Engineer: The target is a minor capsid protein from Bacillaceae, and the binder is a 122-residue nanobody.

Target sequence: MDFLDRLKEFLQANVTLNTPIVFGILDSATSSIAIRQTPSSVLNRYSDQGKTFEFSFQVLVKDINHKKAYDTIQAIFEALDGLSNNAITSADGSFVFINCECYTLPNFVEKTTHNEYIYSSIFKAELEKGGL

Starting nanobody: QVQLQESGGGLVQAGGSLRLSCAASGTGFKILIMGWYRQAPGKEREFVATININGKTDYADSVKGRFTISRDNAKNTVYLQMNSLKPEDTAVYYCAVLALDLRGPYELYAYWGQGTQVTVSS

Modelled complex:
Amino acid sequence: MDFLDRLKEFLQANVTLNTPIVFGILDSATSSIAIRQTPSSVLNRYSDQGKTFEFSFQVLVKDINHKKAYDTIQAIFEALDGLSNNAITSADGSFVFINCECYTLPNFVEKTTHNEYIYSSIFKAELEKGGL
Amino acid sequence: QVQLQESGGGLVQAGGSLRLSCAASGTGFKILIMGWYRQAPGKEREFVATININGKTDYADSVKGRFTISRDNAKNTVYLQMNSLKPEDTAVYYCAVLALDLRGPYELYAYWGQGTQVTVSS
Repeated sequence: MDFLDRLKEFLQANVTLNTPIVFGILDSATSSIAIRQTPSSVLNRYSDQGKTFEFSFQVLVKDINHKKAYDTIQAIFEALDGLSNNAITSADGSFVFINCECYTLPNFVEKTTHNEYIYSSIFKAELEKGGL
Repeated sequence: QVQLQESGGGLVQAGGSLRLSCAASGTGFKILIMGWYRQAPGKEREFVATININGKTDYADSVKGRFTISRDNAKNTVYLQMNSLKPEDTAVYYCAVLALDLRGPYELYAYWGQGTQVTVSS
């Protein structure tokens, strides 16, 4: 399933970002955006109703400029919250994108020892499994 | 590590009320989501309610309108007020949290409490 790859492409094409997105963890640069899947078995309403399931993911944004970190994660939130059917398209047919909603609003995490500001937000995507 | 301490379970008559509490402790973590799950004998564990750091709540349909989840962010404590209890609410109730590790690389971890028994007699 290529959902995170397509999500990255969607955000980079549709949102003004402070830096390109990486998968997994924030890198060491003064500006960084990471996306990664969350533990979906905890605190999420977990439903496997035939073809449909939830894909929960975290967005982390880091920047030495506080306003830029906040504005970036806010723009990502605005692009994803309420995003509807087919807005993100699988390249290999492995999923159909149904919707996305913000689960935790952008929130401040910390100012690092290198004076970098980190924000986090969690989203839930509803996906349909692709053709078998 | 995050440690969870649950309290407030017990025996109550149908129509009664109980309030569950769960305090999360530990350093170097931010608790993003807190919630409750339950497991009745011979059944799978099921979602009851969650509350995120911003105060947004979500409830299972079977408890909506009867149960209220709340949290105290300063104390990292989640509460479940259970009103109009029914025999079918009898279960072990588990506190669960999703925690953000503040010491890079900011990974997310799930933690579960030991559970507290709620028994509703008819």

Where does the nanobody sit?

Analyst: It covers a set of target strands, including Tyr103, Thr104, Val109 and Ile122, and nearby loops, notably the stretch from Ser40 to Arg45. All three CDRs take part, along with some framework residues. Numbering runs sequentially along each chain and follows no antibody scheme. Every structure and outcome here is computed rather than measured in a laboratory. Each mutant is compared with the parent, meaning the best design so far.

Engineer: What does Tyr106Phe in CDR3 do?

Analyst: It ranks about the same as the parent, so tyrosine stays. Tyr106 lies against the target's Leu26, Leu60, Val109, Glu110 and Ile118 and hydrogen-bonds to Glu110. Phenylalanine gives up that bond and the Leu60 and Val109 contacts. It keeps its backbone bond to target Arg36, although the neighbouring binder Pro105 loses its own. The hydroxyl appears dispensable.

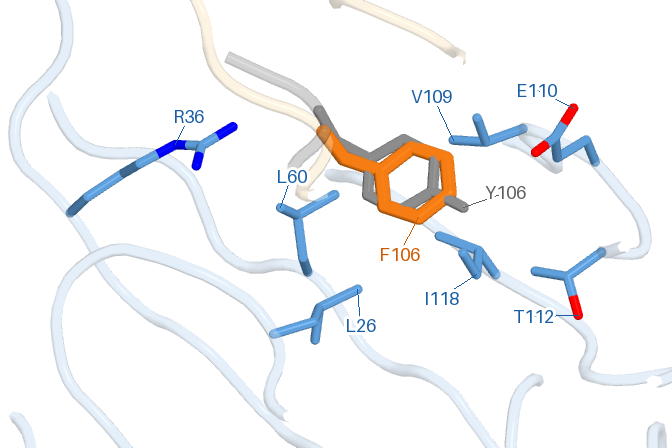
Tyr106Phe, with the old side chain gray, the new one orange, and target residues including Leu26, Glu110 and Ile118 blue. Dashes in these pictures mark polar contacts in a single prediction; the text goes by what most predictions agree on, which may be fewer bonds.

Engineer: And Asn54Asp in CDR2?

Analyst: The ranking is essentially unchanged, and the parent is kept. Asn54 rests on target Leu105 and hydrogen-bonds to its backbone. Aspartate, similar in size but lacking the amide donor, keeps only the packing. That suggests the bond itself adds little.

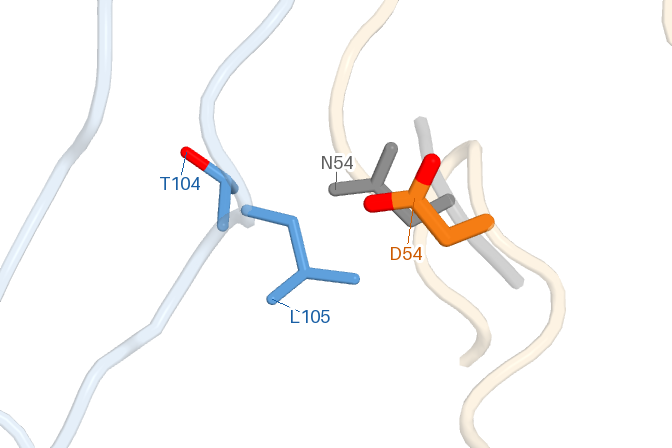
Asn54Asp beside target Thr104 and Leu105.

Engineer: How does Tyr106Ser fare?

Analyst: This mutant ranks worse. Tyrosine spans the target's hydrophobic patch around Leu26 and Ile118, whereas the serine mutant cannot be placed reliably, so its contacts are unknown. Since phenylalanine is tolerated and small, polar serine is not, the ring's packing is probably what matters.

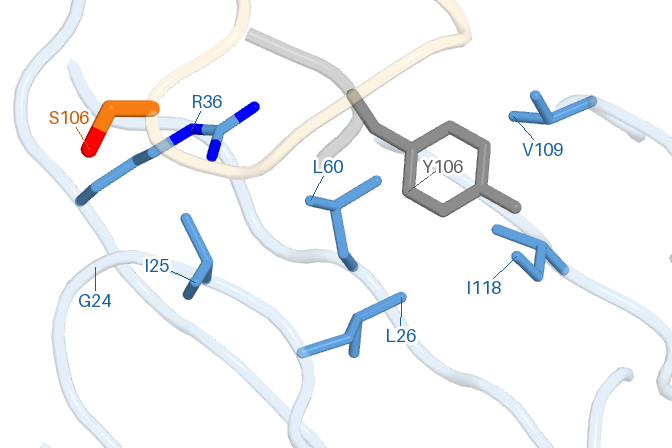
Tyr106Ser laid onto the parent's pose, near target Leu26, Leu60, Val109 and Ile118.

Engineer: What about Tyr59Ser in CDR2?

Analyst: It ranks level with the parent and is not adopted. Both residues hydrogen-bond to target Arg45 through their backbone. A main-chain contact needs no particular side chain, which likely explains why this ring can go.

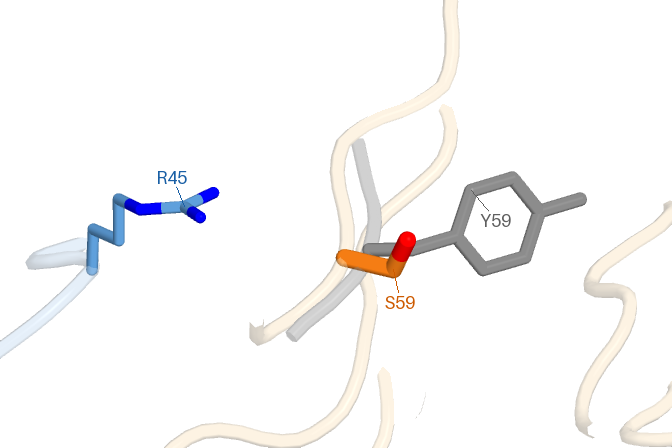
Tyr59Ser next to target Arg45.

Engineer: What happens with Ile33Pro in CDR1?

Analyst: Proline ranks worse. Ile33 nestles against the target's Leu43, Tyr103 and Thr104, and the mutant yields no trustworthy arrangement to compare. Proline restricts the backbone and removes its amide hydrogen, so it may distort this part of the nanobody.

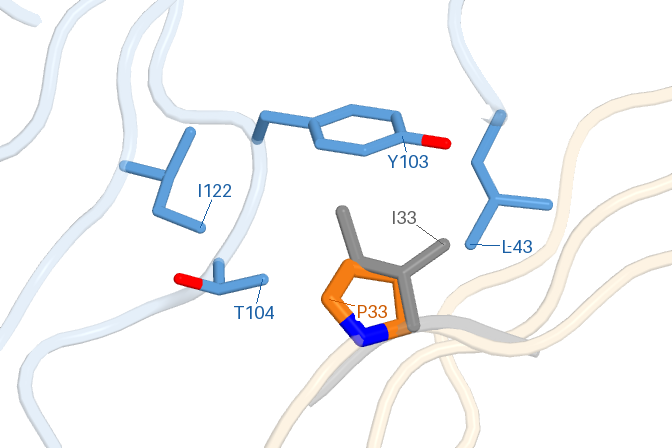
Ile33Pro overlaid on the parent's pose, with target Leu43, Tyr103 and Thr104.

Engineer: And Leu102Phe in CDR3?

Analyst: That ranks worse than the parent. Leu102 only grazes target Val109 and Glu110, and with phenylalanine the nanobody's placement is uncertain. Such light contacts do not explain the drop.

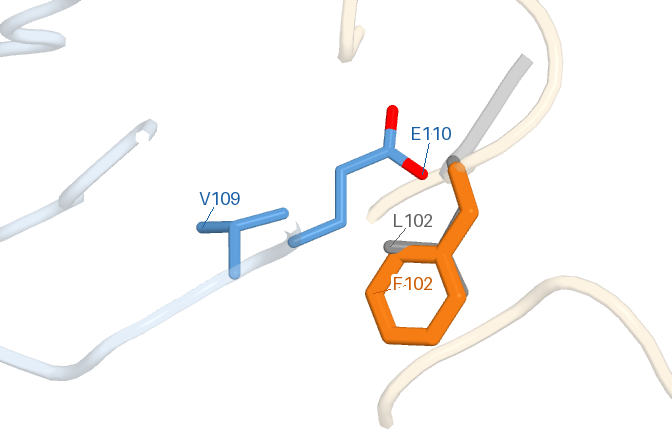
Leu102Phe near target Val109 and Glu110.

Engineer: What comes of Pro105Asn, also in CDR3?

Analyst: It ranks better and becomes the parent. Asparagine, like proline, touches target Ile25 and makes a backbone hydrogen bond to Arg36, so the contacts offer no explanation. Releasing proline's constraint might let the loop settle more comfortably, but that is conjecture.

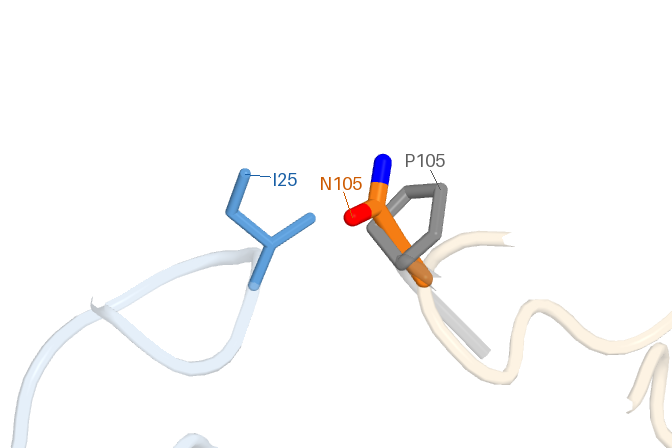
Pro105Asn beside target Ile25.

Engineer: How about Leu98Gln in CDR3?

Analyst: The mutant ranks worse. Leu98 sits against target Pro39 and Leu43, while glutamine keeps only Leu43. Elsewhere, binder Tyr37 gains contact with target Leu43, and binder Trp112 loses target Ser41. A polar amide probably suits these nonpolar neighbours less well than leucine does.

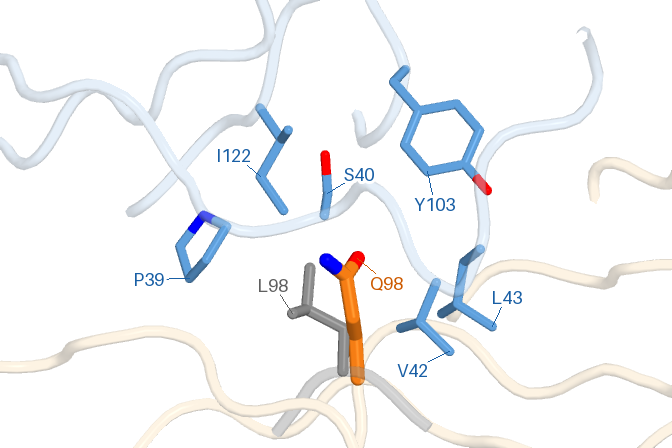
Leu98Gln among target Pro39, Val42 and Leu43.

Engineer: Where does Leu102Asn land?

Analyst: It ranks worse, so leucine stays. Old and new side chains alike just brush target Val109 and Glu110. With both a larger aromatic and a smaller polar residue disfavoured, leucine may help shape CDR3, though the contacts do not show this.

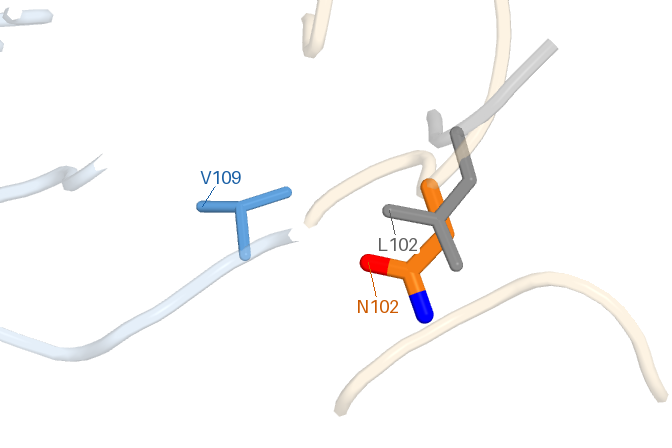
Leu102Asn near target Val109.

Engineer: What does Thr50Trp in CDR2 do?

Analyst: The ranking hardly moves, and threonine is retained. Its hydrogen bond to target Tyr103 gives way to tryptophan packing against the same residue. Binder Ile33 also gains contact with target Thr104, while binder Trp112 loses target Ser41. The gains and losses may roughly cancel.

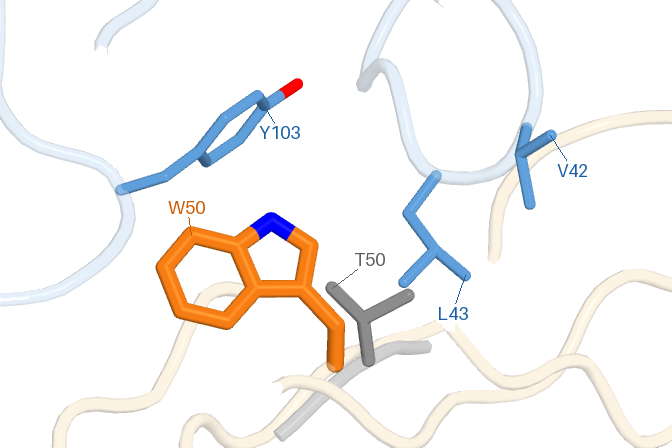
Thr50Trp with target Val42, Leu43 and Tyr103.

Engineer: And Asn54Arg?

Analyst: This one ranks far worse. Asparagine fits against target Leu105 and bonds to its backbone, but no dependable complex emerges with arginine. Aspartate loses that bond without penalty, so arginine's length or positive charge is the likelier problem.

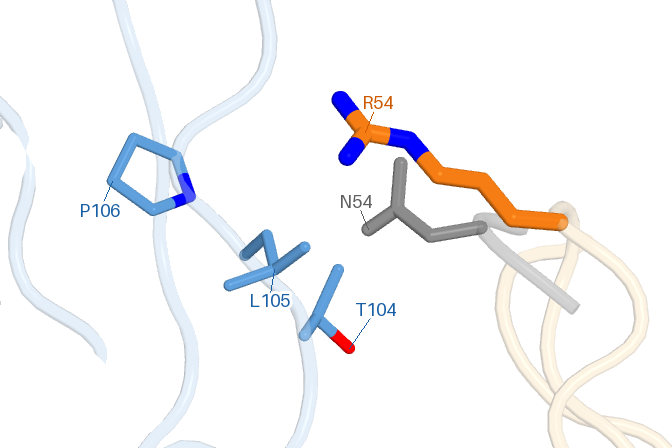
Asn54Arg beside target Thr104, Leu105 and Pro106.

Engineer: How does Asp58Gln in CDR2 compare?

Analyst: It ranks worse. Asp58 lies against target Arg45 and forms a salt bridge with it. Neutral glutamine instead hydrogen-bonds to target Lys124, and binder Trp112 loses its contact with target Ser41. The new bond apparently cannot replace the pairing of opposite charges.

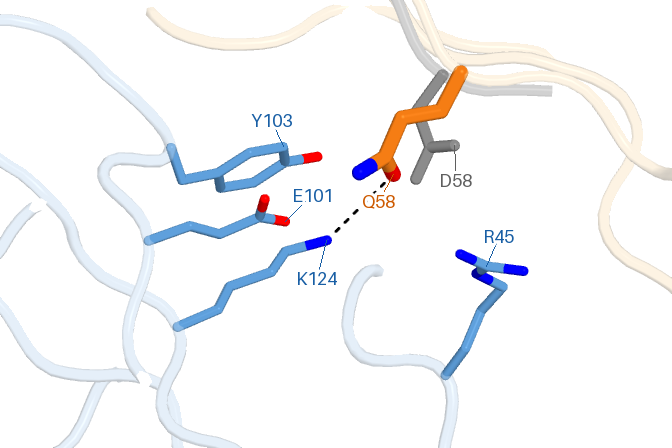
Asp58Gln with target residues including Arg45 and Lys124.

Engineer: What about Lys30Gln in CDR1?

Analyst: Glutamine ranks better and is carried forward. In the parent, Lys30 hydrogen-bonds to the backbone of target Phe108. Glutamine keeps that bond and adds one to target Asn107, although binder Trp112 loses touch with target Ser41. An amide can both donate and accept hydrogen bonds, which may suit this strand better than lysine's charged amine.

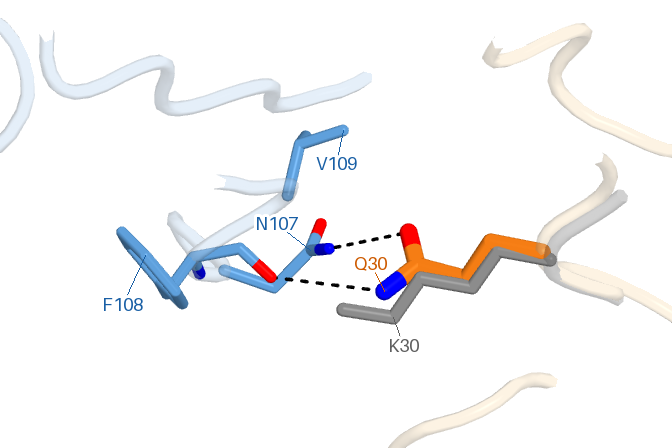
Lys30Gln alongside target Asn107, Phe108 and Val109.

Engineer: What is the result of Ile33Val?

Analyst: It ranks better, giving a new parent. Valine keeps isoleucine's contacts with target Leu43 and Tyr103 but drops Thr104, while binder Ile53 gains contact with target Asn107. A smaller branched hydrophobic residue may let the surfaces fit more easily, without the backbone restriction of proline.

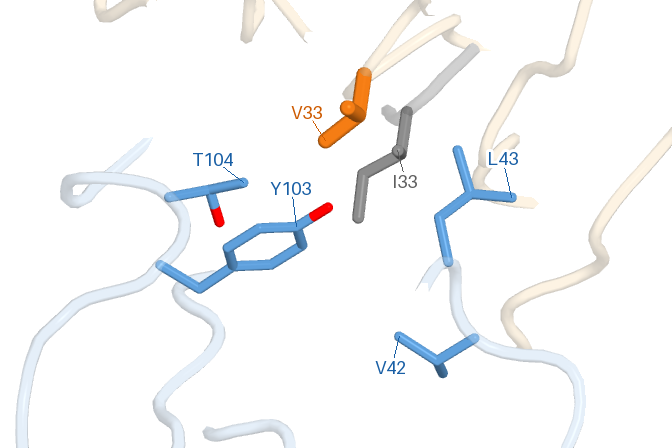
Ile33Val among target Leu43, Tyr103 and Thr104.

Engineer: And Ala110Asp in CDR3?

Analyst: The mutant ranks better and takes over as parent. Alanine has no consistent contact with the target. Aspartate reaches its Ser40 and Val42, hydrogen-bonding to Ser40 and to the backbone of Ser41. Binder Val33 now meets target Val42, and binder Tyr37 trades packing on target Leu43 for bonds to the backbone of Ser41 and Val42.

Binder Ile53 loses target Asn107, and binder Asp61 loses a salt bridge to target Arg45. Anchoring the loop with a carboxylate, a good partner for hydroxyls and backbone amides, seems to outweigh those losses.

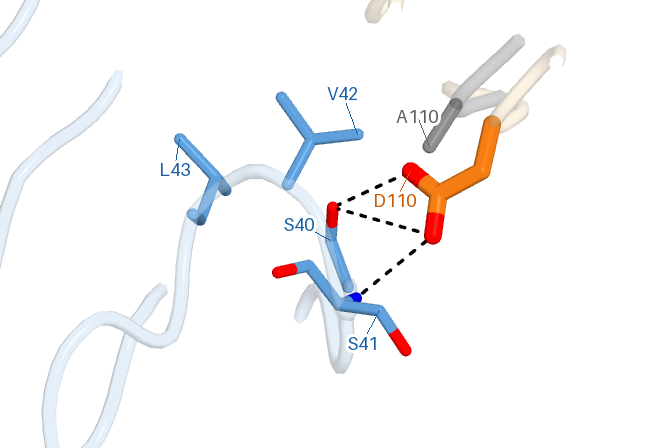
Ala110Asp at the target loop from Ser40 to Leu43.

Engineer: How does Leu32Met in CDR1 fare?

Analyst: Methionine ranks better and is kept. Leucine only skims target Asn107 and Ile122, whereas methionine settles against Thr104 and Ile122. Its longer, flexible side chain plausibly reaches a surface that branched leucine cannot cover.

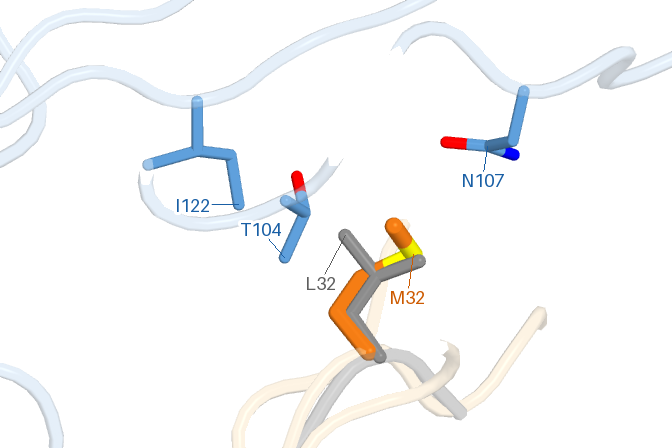
Leu32Met with target Thr104, Asn107 and Ile122.

Engineer: What does Asp110Glu do?

Analyst: It ranks worse. Glutamate touches the target's Pro39, Ser41 and Val42 and hydrogen-bonds to Ser41 and to the backbone of Ser41 and Val42, but it gives up aspartate's hold on Ser40. Binder Tyr37 also loses its bond to target Ser41, and binder Leu98 loses target Val42. The charge is the same, so the extra length probably upsets the fit.

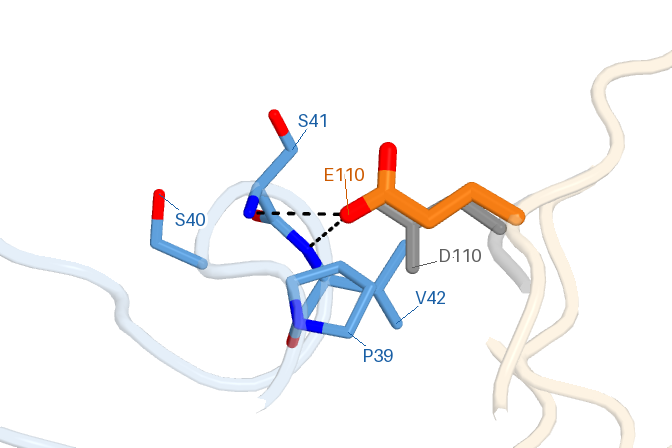
Asp110Glu beside target Pro39, Ser40, Ser41 and Val42.

Engineer: And Asp110Ser?

Analyst: Serine ranks worse, and aspartate stays. The hydrogen bonds to target Ser40 and Ser41 disappear, leaving only faint contact with Ser40 and Val42, although binder Asp61 regains its salt bridge to target Arg45. Taken with alanine and glutamate, this suggests the position needs both a carboxylate and aspartate's particular reach.

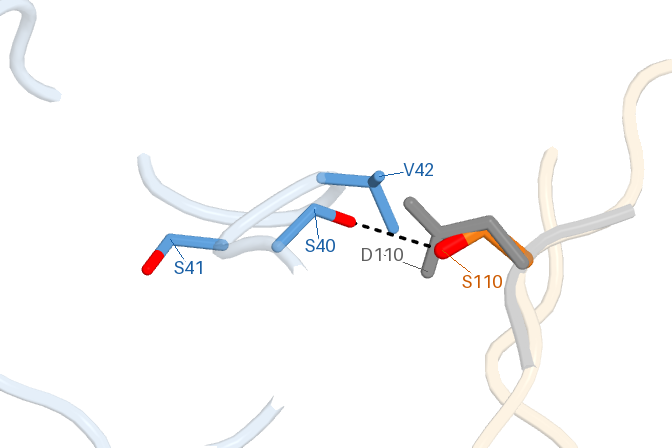
Asp110Ser beside target Ser40, Ser41 and Val42.

Engineer: Which design is best overall?

Analyst: The one combining Lys30Gln, Leu32Met, Ile33Val, Pro105Asn and Ala110Asp. It ranks far better than the starting nanobody, and its interface is predicted with confidence.

Final nanobody: QVQLQESGGGLVQAGGSLRLSCAASGTGFQIMVMGWYRQAPGKEREFVATININGKTDYADSVKGRFTISRDNAKNTVYLQMNSLKPEDTAVYYCAVLALDLRGNYELYDYWGQGTQVTVSS

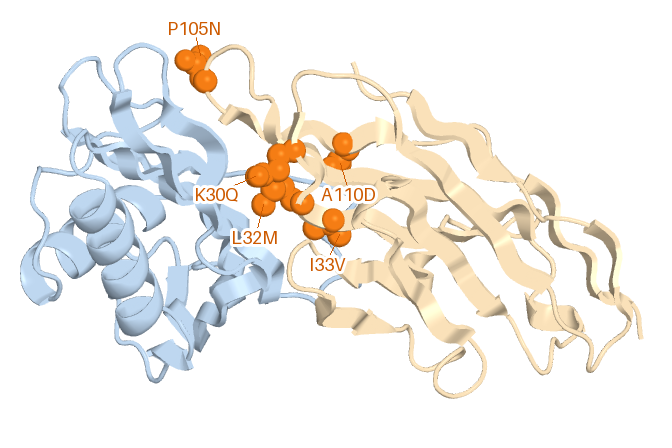
The whole final complex, with the target pale blue, the binder pale orange and the side chains that differ from the start as orange spheres.

Engineer: So what does this target want from a binder?

Analyst: The predictions favor hydrophobic coverage with well-fitted polar anchors. For coverage, they favor an aromatic ring at binder position 106 over target Leu26 and Ile118, leucine at 98 against target Val42 and Leu43, compact valine at 33 by target Tyr103, and methionine at 32 reaching target Thr104 and Ile122.

For anchors, they favor binder Asp110 on the target's Ser40 loop, binder Asp58 opposite target Arg45, and binder Gln30 along target Asn107 and Phe108. The binder's Tyr37, Phe47, Asn52, Leu100, Leu108 and Trp112 also line the modelled interface, but no mutation tests them. Asparagine is preferred to proline at binder position 105, and leucine is best left at 102, though the contacts explain neither.

On the binder, the predictions argue against removing the ring at 106, putting proline at 33, making 98 polar or neutralizing 58. They also disfavor lengthening or shortening Asp110, and most strongly, replacing the short side chain at 54 with arginine.